Researcher: The target is an ester cyclase from Bacillales, possibly a single domain of it. Its site spans helices, strands and loops, and the binder is an antibody Fv.

Target: MTSKERNNAEAVKAFIEDPANRELLERTEQFFAGQWTEAFADRRYAAEEILAQGDKAVARIAMTGTHAGAFAGIEATGRTIKGTQFREFRLEDGRILEHRGWFDTGLLLPQLQSRP

Starting design: VH: QVQLTESGPGLVAPSQSLSITCTVSGFSLTKYQVHWVRQPPGKGLEWLVVIFERGNIFYNSALKSRLSISKDNSKSQVFLKMNSLQTDDTAMYYCARIDDEDYWGQGTTLTVSS VL: DIELTQSPATLSVTPGDSVSLSCRASQSVDDYLHWYQQKSHESPRLLIKYTSQRDSGIPSRFSGSGSGTDFTLSINSVETEDFGMYFCQQGPIYPLTFGGGTKLEIK

Modelled complex:
Amino acid sequence: MTSKERNNAEAVKAFIEDPANRELLERTEQFFAGQWTEAFADRRYAAEEILAQGDKAVARIAMTGTHAGAFAGIEATGRTIKGTQFREFRLEDGRILEHRGWFDTGLLLPQLQSRP
Amino acid sequence: QVQLTESGPGLVAPSQSLSITCTVSGFSLTKYQVHWVRQPPGKGLEWLVVIFERGNIFYNSALKSRLSISKDNSKSQVFLKMNSLQTDDTAMYYCARIDDEDYWGQGTTLTVSS
Amino acid sequence: DIELTQSPATLSVTPGDSVSLSCRASQSVDDYLHWYQQKSHESPRLLIKYTSQRDSGIPSRFSGSGSGTDFTLSINSVETEDFGMYFCQQGPIYPLTFGGGTKLEIK
């Protein structure tokens, strides 16, 4: 990995883990983002893995949220649930110019249906 | 600059109700949750309630029958009410934003005494 | 509700000693365990978040470790400004709970 690619990966990690950017990580290519933000509070994001090549990077992002509103007919439980997002970035001179993301939605509902 | 400031009555008689206000600045109540935490004199911290950015609420299980919380996003104010006060409700009451960056008010003292 | 049990209740030391404070959770909290310092007549101050991450401006003599149910706050070479109360807190698993505290006092 080149030093440019390492710098890009560091910039992407800093972006993902900055609380000021949380709303930007909730803009996705799917309508699901509204369901996520409406039913889950205290949403937090952390980079799990970043692959950088040239001026592009892809991140697998861990998401957590507190089940504080109705989701798929299940009323708020107060449980913290874990989700996954993938997000693609394009950079120039170490600055993020464009990004877009996709949530892995398939694991959310089973977490709320399981008894602790 | 993020700030939270509590204001309340100071002294209240037993069996009456507490009403305290948290006024926030430097952030929007539409984006961040606000917590209330109390501390009796010489004792530990007791979490009371959270109100989330969208208005969802979780209460302390032991106190939920006596607590209520609301907010006015446009006034940047969060309102805590507690009914049926007793002397062991005497405490410092803090409002706080508990997030990856913590911000606490300076607290307001409530004394419940005849 | 998740109970947090702190030990010892009081720890008497001289400046320069190194100490460890324990927090045990009644069920796993993953790494969602945080440590607060509170000096007399002050609001609580966040020291360590997510088990081991120092908050901004916290001296490196403070460190945290543990996982699941057993957590430790360590202070290397205690300074006179470190005396006070220390609380662990779990969240964002609701309801949030605090431990009962450990008092760090001068011997």

Modeller: Nothing here has been assayed; both structures and effects on binding are predictions. H: and L: mark the binder's heavy and light chains, each numbered sequentially. Unprefixed residues are the target's.

Researcher: What happens with H:K31->I in CDR-H1, plus L:P92->A and L:Y94->H in CDR-L3?

Modeller: Predicted binding is greatly improved, making this mutant the incumbent, on which further replacements build. H:I31 trades a salt bridge to E23 for a backbone hydrogen bond to R22, while L:A92 still bonds to T80. L:H94 stays against T66 and adds hydrogen bonds to G78's backbone. These may anchor the loop, though no replacement can be credited alone.

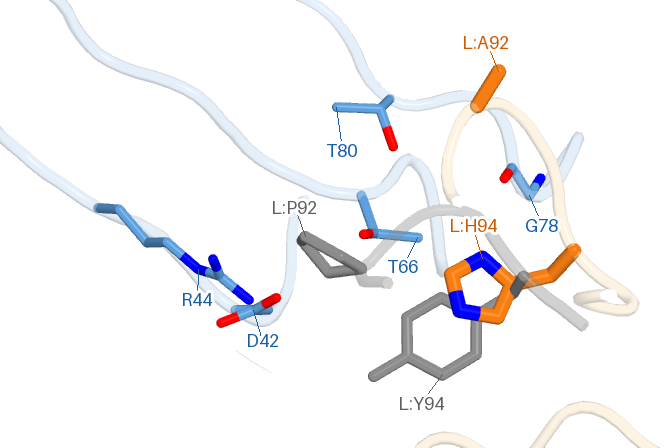
L:Y94->H and L:P92->A near T66, G78 and T80, with old side chains gray, new ones orange and target residues blue. In every panel, a dashed line is a polar contact in that particular model; only those that persist from model to model count as bonds in the text.

Researcher: And H:F58->K in CDR-H2, with L:A92->D?

Modeller: It scores far below the incumbent. L:D92 gains a salt bridge to R79, but lysine only grazes the target where the ring rested on A68 and G78. The lost packing may outweigh the new charge pair.

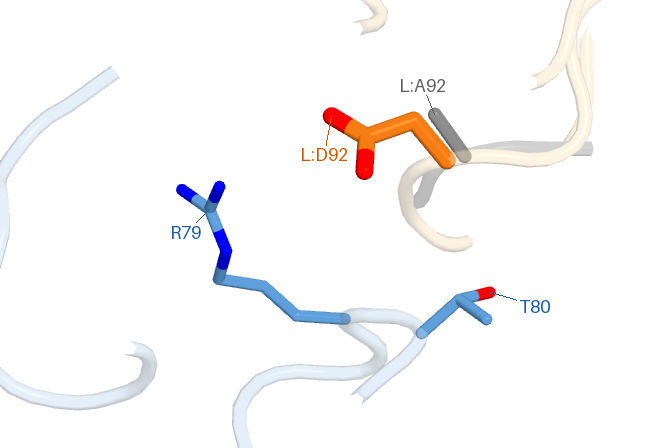
L:A92->D beside R79 and T80.

Researcher: What about H:F58->H, L:A92->H and L:H94->N?

Modeller: Together they are expected to hurt badly. The old residues engage A68, G78 and T80, but the mutant cannot be placed reliably, so contacts offer no explanation.

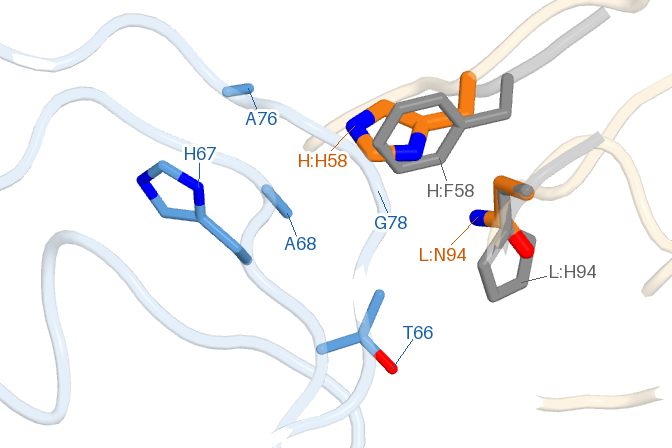
H:F58->H and L:H94->N with T66, A68 and G78.

Researcher: How does H:I31->M fare with H:I98->L in CDR-H3?

Modeller: Predicted binding is essentially unchanged, and the incumbent stays. H:M31 keeps the backbone bond to R22, and H:L98 only brushes R44, as isoleucine did. Neither contact seems to need isoleucine.

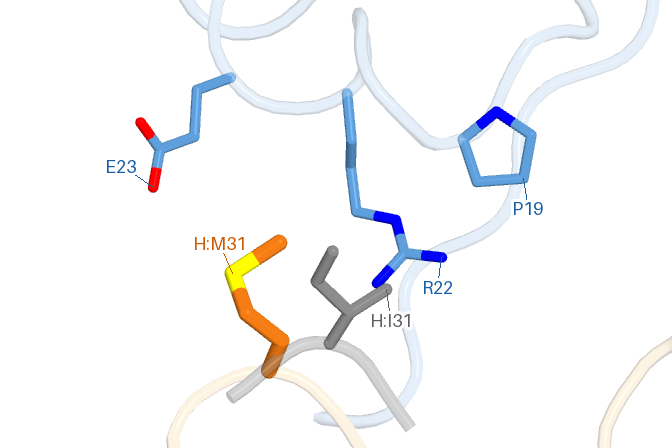
H:I31->M near P19, R22 and E23.

Researcher: Take H:N56->L and H:F58->V in CDR-H2, with L:Y32->M in CDR-L1.

Modeller: Predicted binding is sharply reduced. Leucine still touches A68 but cannot supply asparagine's hydrogen bond to its backbone, and the short valine loses A68 and G78. L:M32 retains T80 and K82, so the heavy-chain losses are plausible causes, alongside a lost bond from L:Y50 to R44.

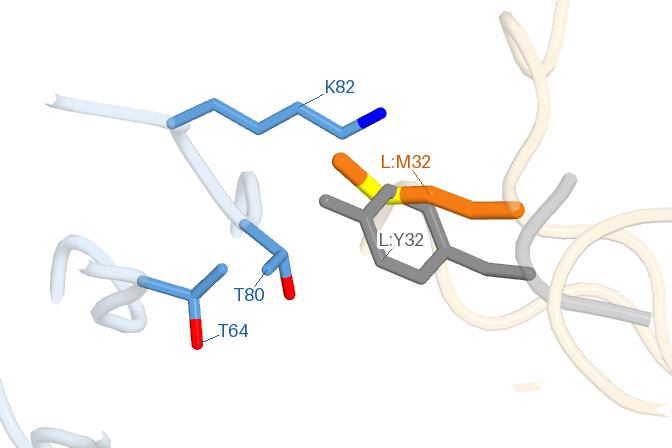
L:Y32->M with T64, T80 and K82.

Researcher: Suppose H:F58->V comes with H:I31->Q instead?

Modeller: That scores below the incumbent. Valine again makes no lasting contact, and H:Q31 loses the backbone bond to R22. Either loss could contribute.

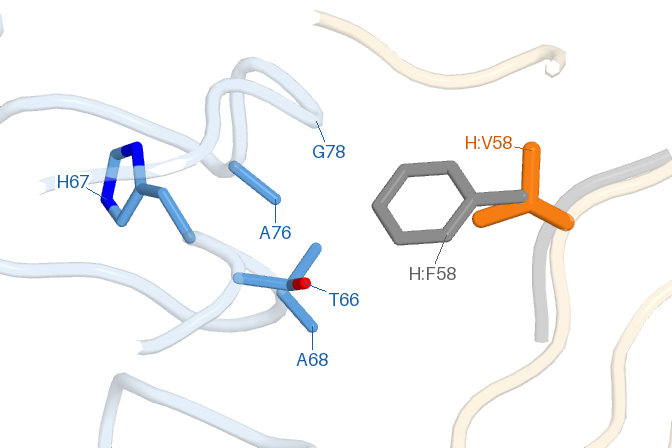
H:F58->V near A68 and G78.

Researcher: What of H:I57->K in CDR-H2, with L:Y32->F?

Modeller: Predicted binding is improved, and both are carried forward. Neither H:I57 nor H:K57 holds a target contact. L:F32 keeps T80 and K82 and adds T64, while L:D30 gains a salt bridge to K82, though H:I31's bond to R22 disappears. Removing the hydroxyl may let the ring settle better against these strands.

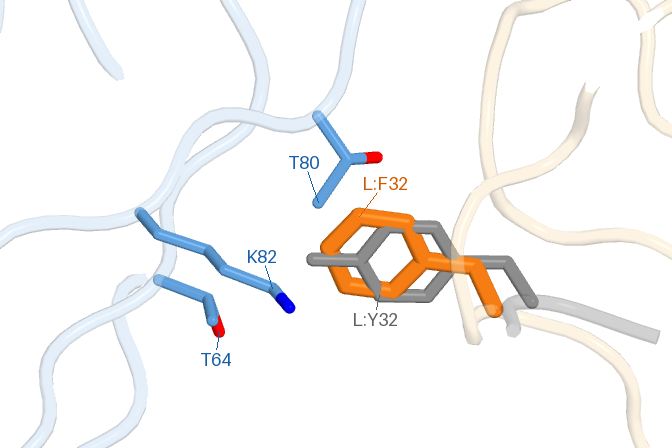
L:Y32->F beside T64, T80 and K82.

Researcher: And H:Y32->F, H:F58->I and H:D99->E, one in each heavy-chain CDR?

Modeller: This combination is expected to hurt. H:F32 lies on P19 as tyrosine did, but H:I58 merely skims T66 and G78. Where aspartate hardly reached D42, the longer glutamate brings its negative charge close. Poorer packing and repulsion may both matter.

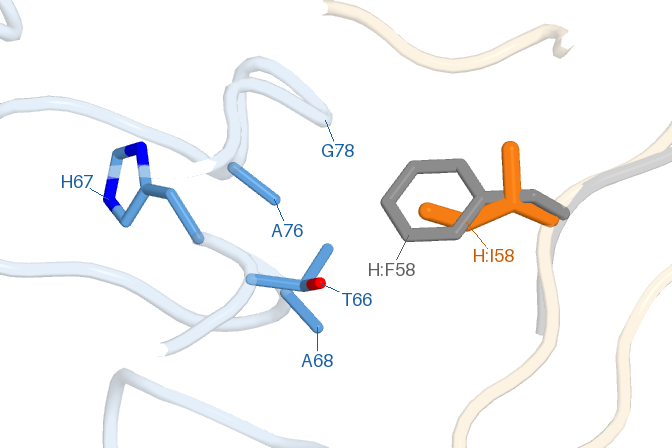
H:F58->I with T66, A68 and G78.

Researcher: What do H:F58->Q and H:D99->Q give?

Modeller: Reduced predicted binding. The neutral H:Q99 hydrogen-bonds to D42, but H:Q58 loses the ring's packing. H:N56 also lets go of A68, and H:F52 of T66, suggesting that CDR-H2 loosens more widely.

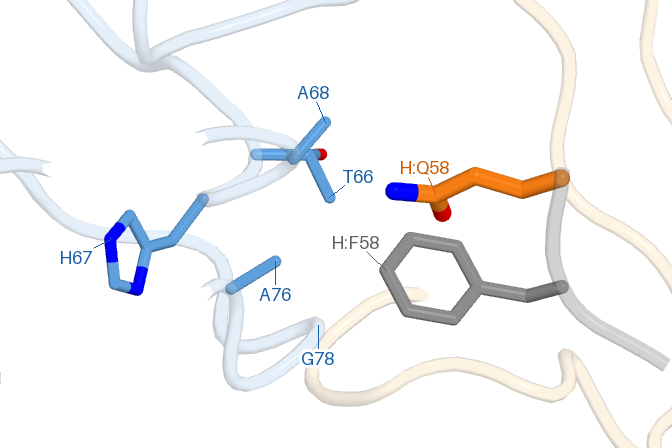
H:F58->Q near T66, H67 and A68.

Researcher: Consider H:Y32->F, with H:E101->D in CDR-H3 and L:I93->Q in CDR-L3.

Modeller: This mutant scores above the incumbent and takes its place. H:F32 keeps P19, and H:D101, like the glutamate, has no stable contact. L:Q93 preserves the packing on R79 and adds a hydrogen bond to T77's backbone, impossible for isoleucine's side chain. That is a plausible reason, although it isn't isolated.

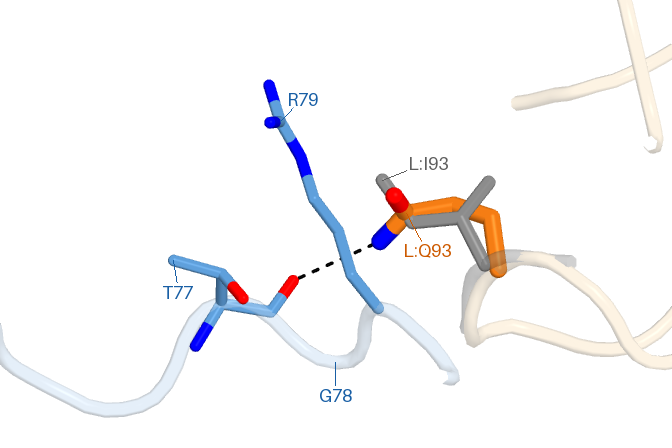
L:I93->Q beside T77, G78 and R79.

Researcher: How about H:F52->Y in CDR-H2, L:Y50->Q in CDR-L2 and L:G91->P in CDR-L3?

Modeller: Predicted binding is greatly reduced. H:Y52 still covers A41, D42 and T66, and L:P91 keeps the backbone bond to T80. However, R44 loses its hydrogen bond with L:Y50 and its salt bridge with H:D100, which turns to R22. That may explain the drop, together with L:Q93's lost bond to T77.

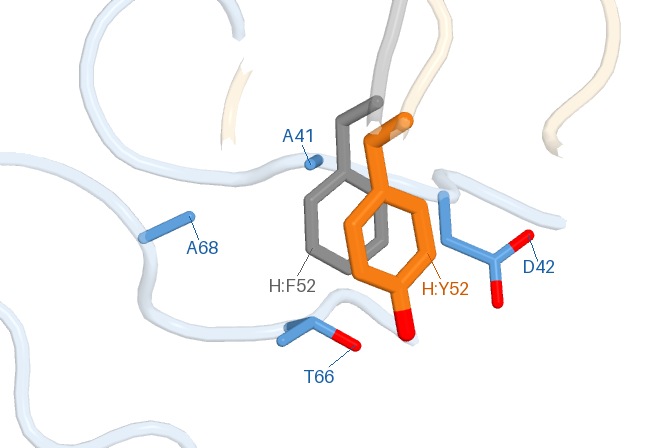
H:F52->Y with A41, D42 and T66.

Researcher: And H:Q33->K in CDR-H1, with H:F58->W?

Modeller: Predicted binding is about unchanged, so neither is kept. Lysine turns a hydrogen bond with D42 into a salt bridge, and tryptophan covers A76, T77 and G78 rather than A68 and G78. Another large aromatic ring seems tolerated, though lost bonds to R22 and R44 may offset any gains.

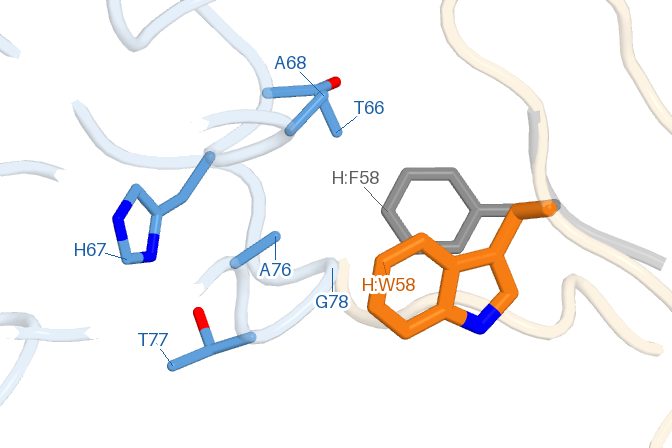
H:F58->W near A68, A76, T77 and G78.

Researcher: What follows from H:Q33->R and H:D99->Y?

Modeller: The pair scores far below the incumbent. Arginine also forms a salt bridge with D42, but puts positive charge near R44. Tyrosine rests on R44 while giving up the salt bridge that H:D99 now makes with R22. Both electrostatic changes could be costly.

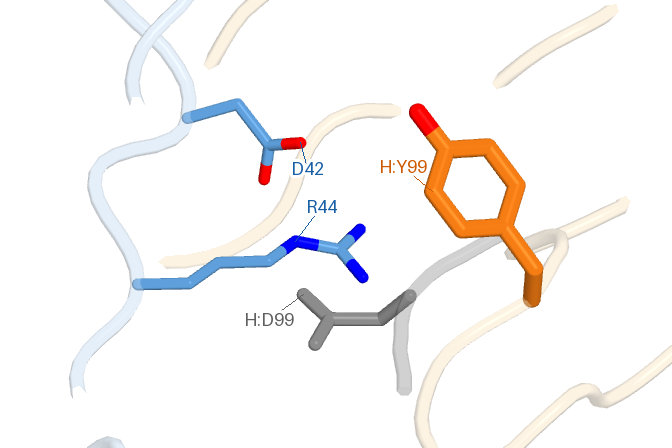
H:D99->Y near D42 and R44, with the old binder laid onto the new pose.

Researcher: Take H:F32->L, H:F58->I and L:F32->Y.

Modeller: They are expected to hurt considerably. H:L32 keeps P19, but H:I58 loses the ring's packing and L:Y32 loses T64. Thinner packing on both chains may be responsible, along with lost bonds from H:I98, H:D99 and L:Q93.

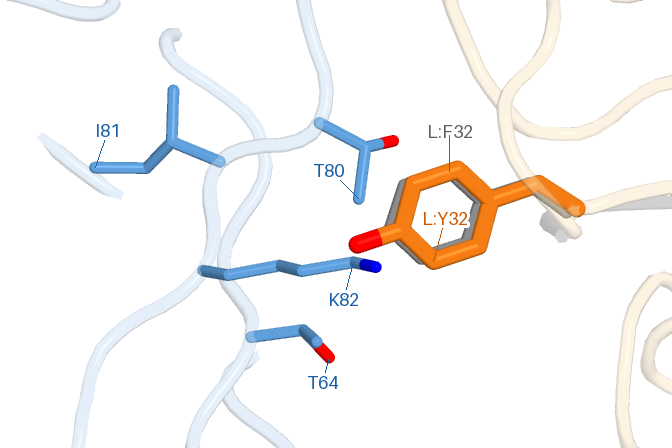
L:F32->Y with T64, T80 and K82.

Researcher: What about H:F58->A with L:Q93->I?

Modeller: Predicted binding is reduced. Alanine doesn't reach the target, H:N56 loses A68, and isoleucine keeps R79 without the bond to T77. The two replacements' effects cannot be separated.

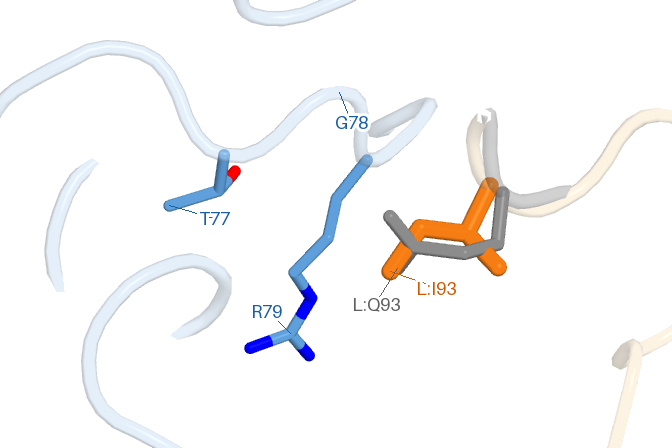
L:Q93->I near T77, G78 and R79.

Researcher: And L:F32->Q with L:H94->S?

Modeller: That mutant scores below the incumbent. Glutamine only grazes T64, T80 and K82, where the ring sat. Serine keeps the backbone pairing with G78 but loses histidine's additional bond there and its contact with T66. Both probably fill the surface less well.

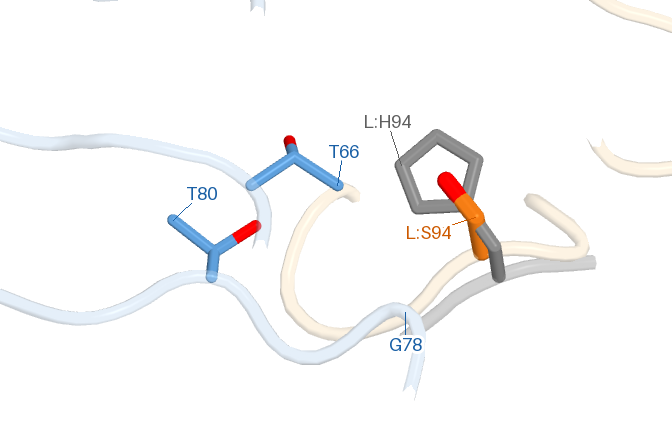
L:H94->S beside T66, G78 and T80.

Researcher: Which design is best overall?

Modeller: The one carrying H:K31->I, H:Y32->F, H:I57->K, H:E101->D, L:Y32->F, L:P92->A, L:I93->Q and L:Y94->H. It scores far above the start, with a confidently predicted interface.

Final design: VH: QVQLTESGPGLVAPSQSLSITCTVSGFSLTIFQVHWVRQPPGKGLEWLVVIFERGNKFYNSALKSRLSISKDNSKSQVFLKMNSLQTDDTAMYYCARIDDDDYWGQGTTLTVSS VL: DIELTQSPATLSVTPGDSVSLSCRASQSVDDFLHWYQQKSHESPRLLIKYTSQRDSGIPSRFSGSGSGTDFTLSINSVETEDFGMYFCQQGAQHPLTFGGGTKLEIK

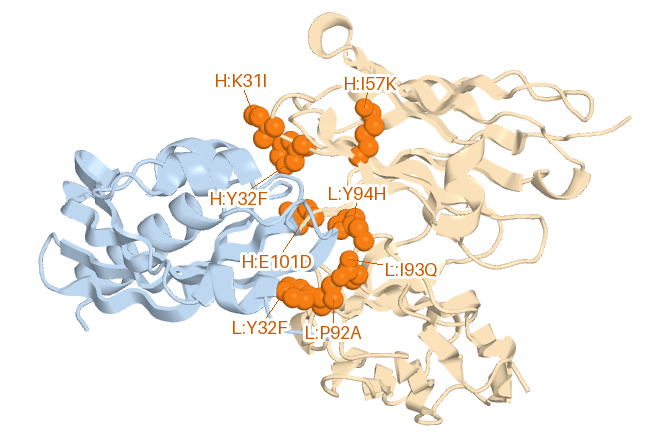
The final complex, with the target pale blue, the binder pale orange and side chains that differ from the start as orange spheres.

Researcher: What does this target want from a binder?

Modeller: The predictions favor rings against its small residues: H:F52 on A41 and T66, H:F58 on A68 and G78, and L:F32 on T64 and T80. They favor hydrogen bonds from CDR-L3 to T77, G78 and T80, through L:Q93, L:H94 and the loop's backbone. Acidic side chains meet the basic ones: H:E53 with R43, H:D99 with R22, H:D100 with R44, and L:D30 and L:D31 with K82. Polar H:Q33, H:N56 and L:Y50 bond to D42, A68 and R44, respectively.

Because replacements come in groups, individual preferences remain inferences. Still, the predictions argue against small or polar substitutes for H:F58, removing the ring of L:F32, stripping R44 of its partners or placing positive charge beside it.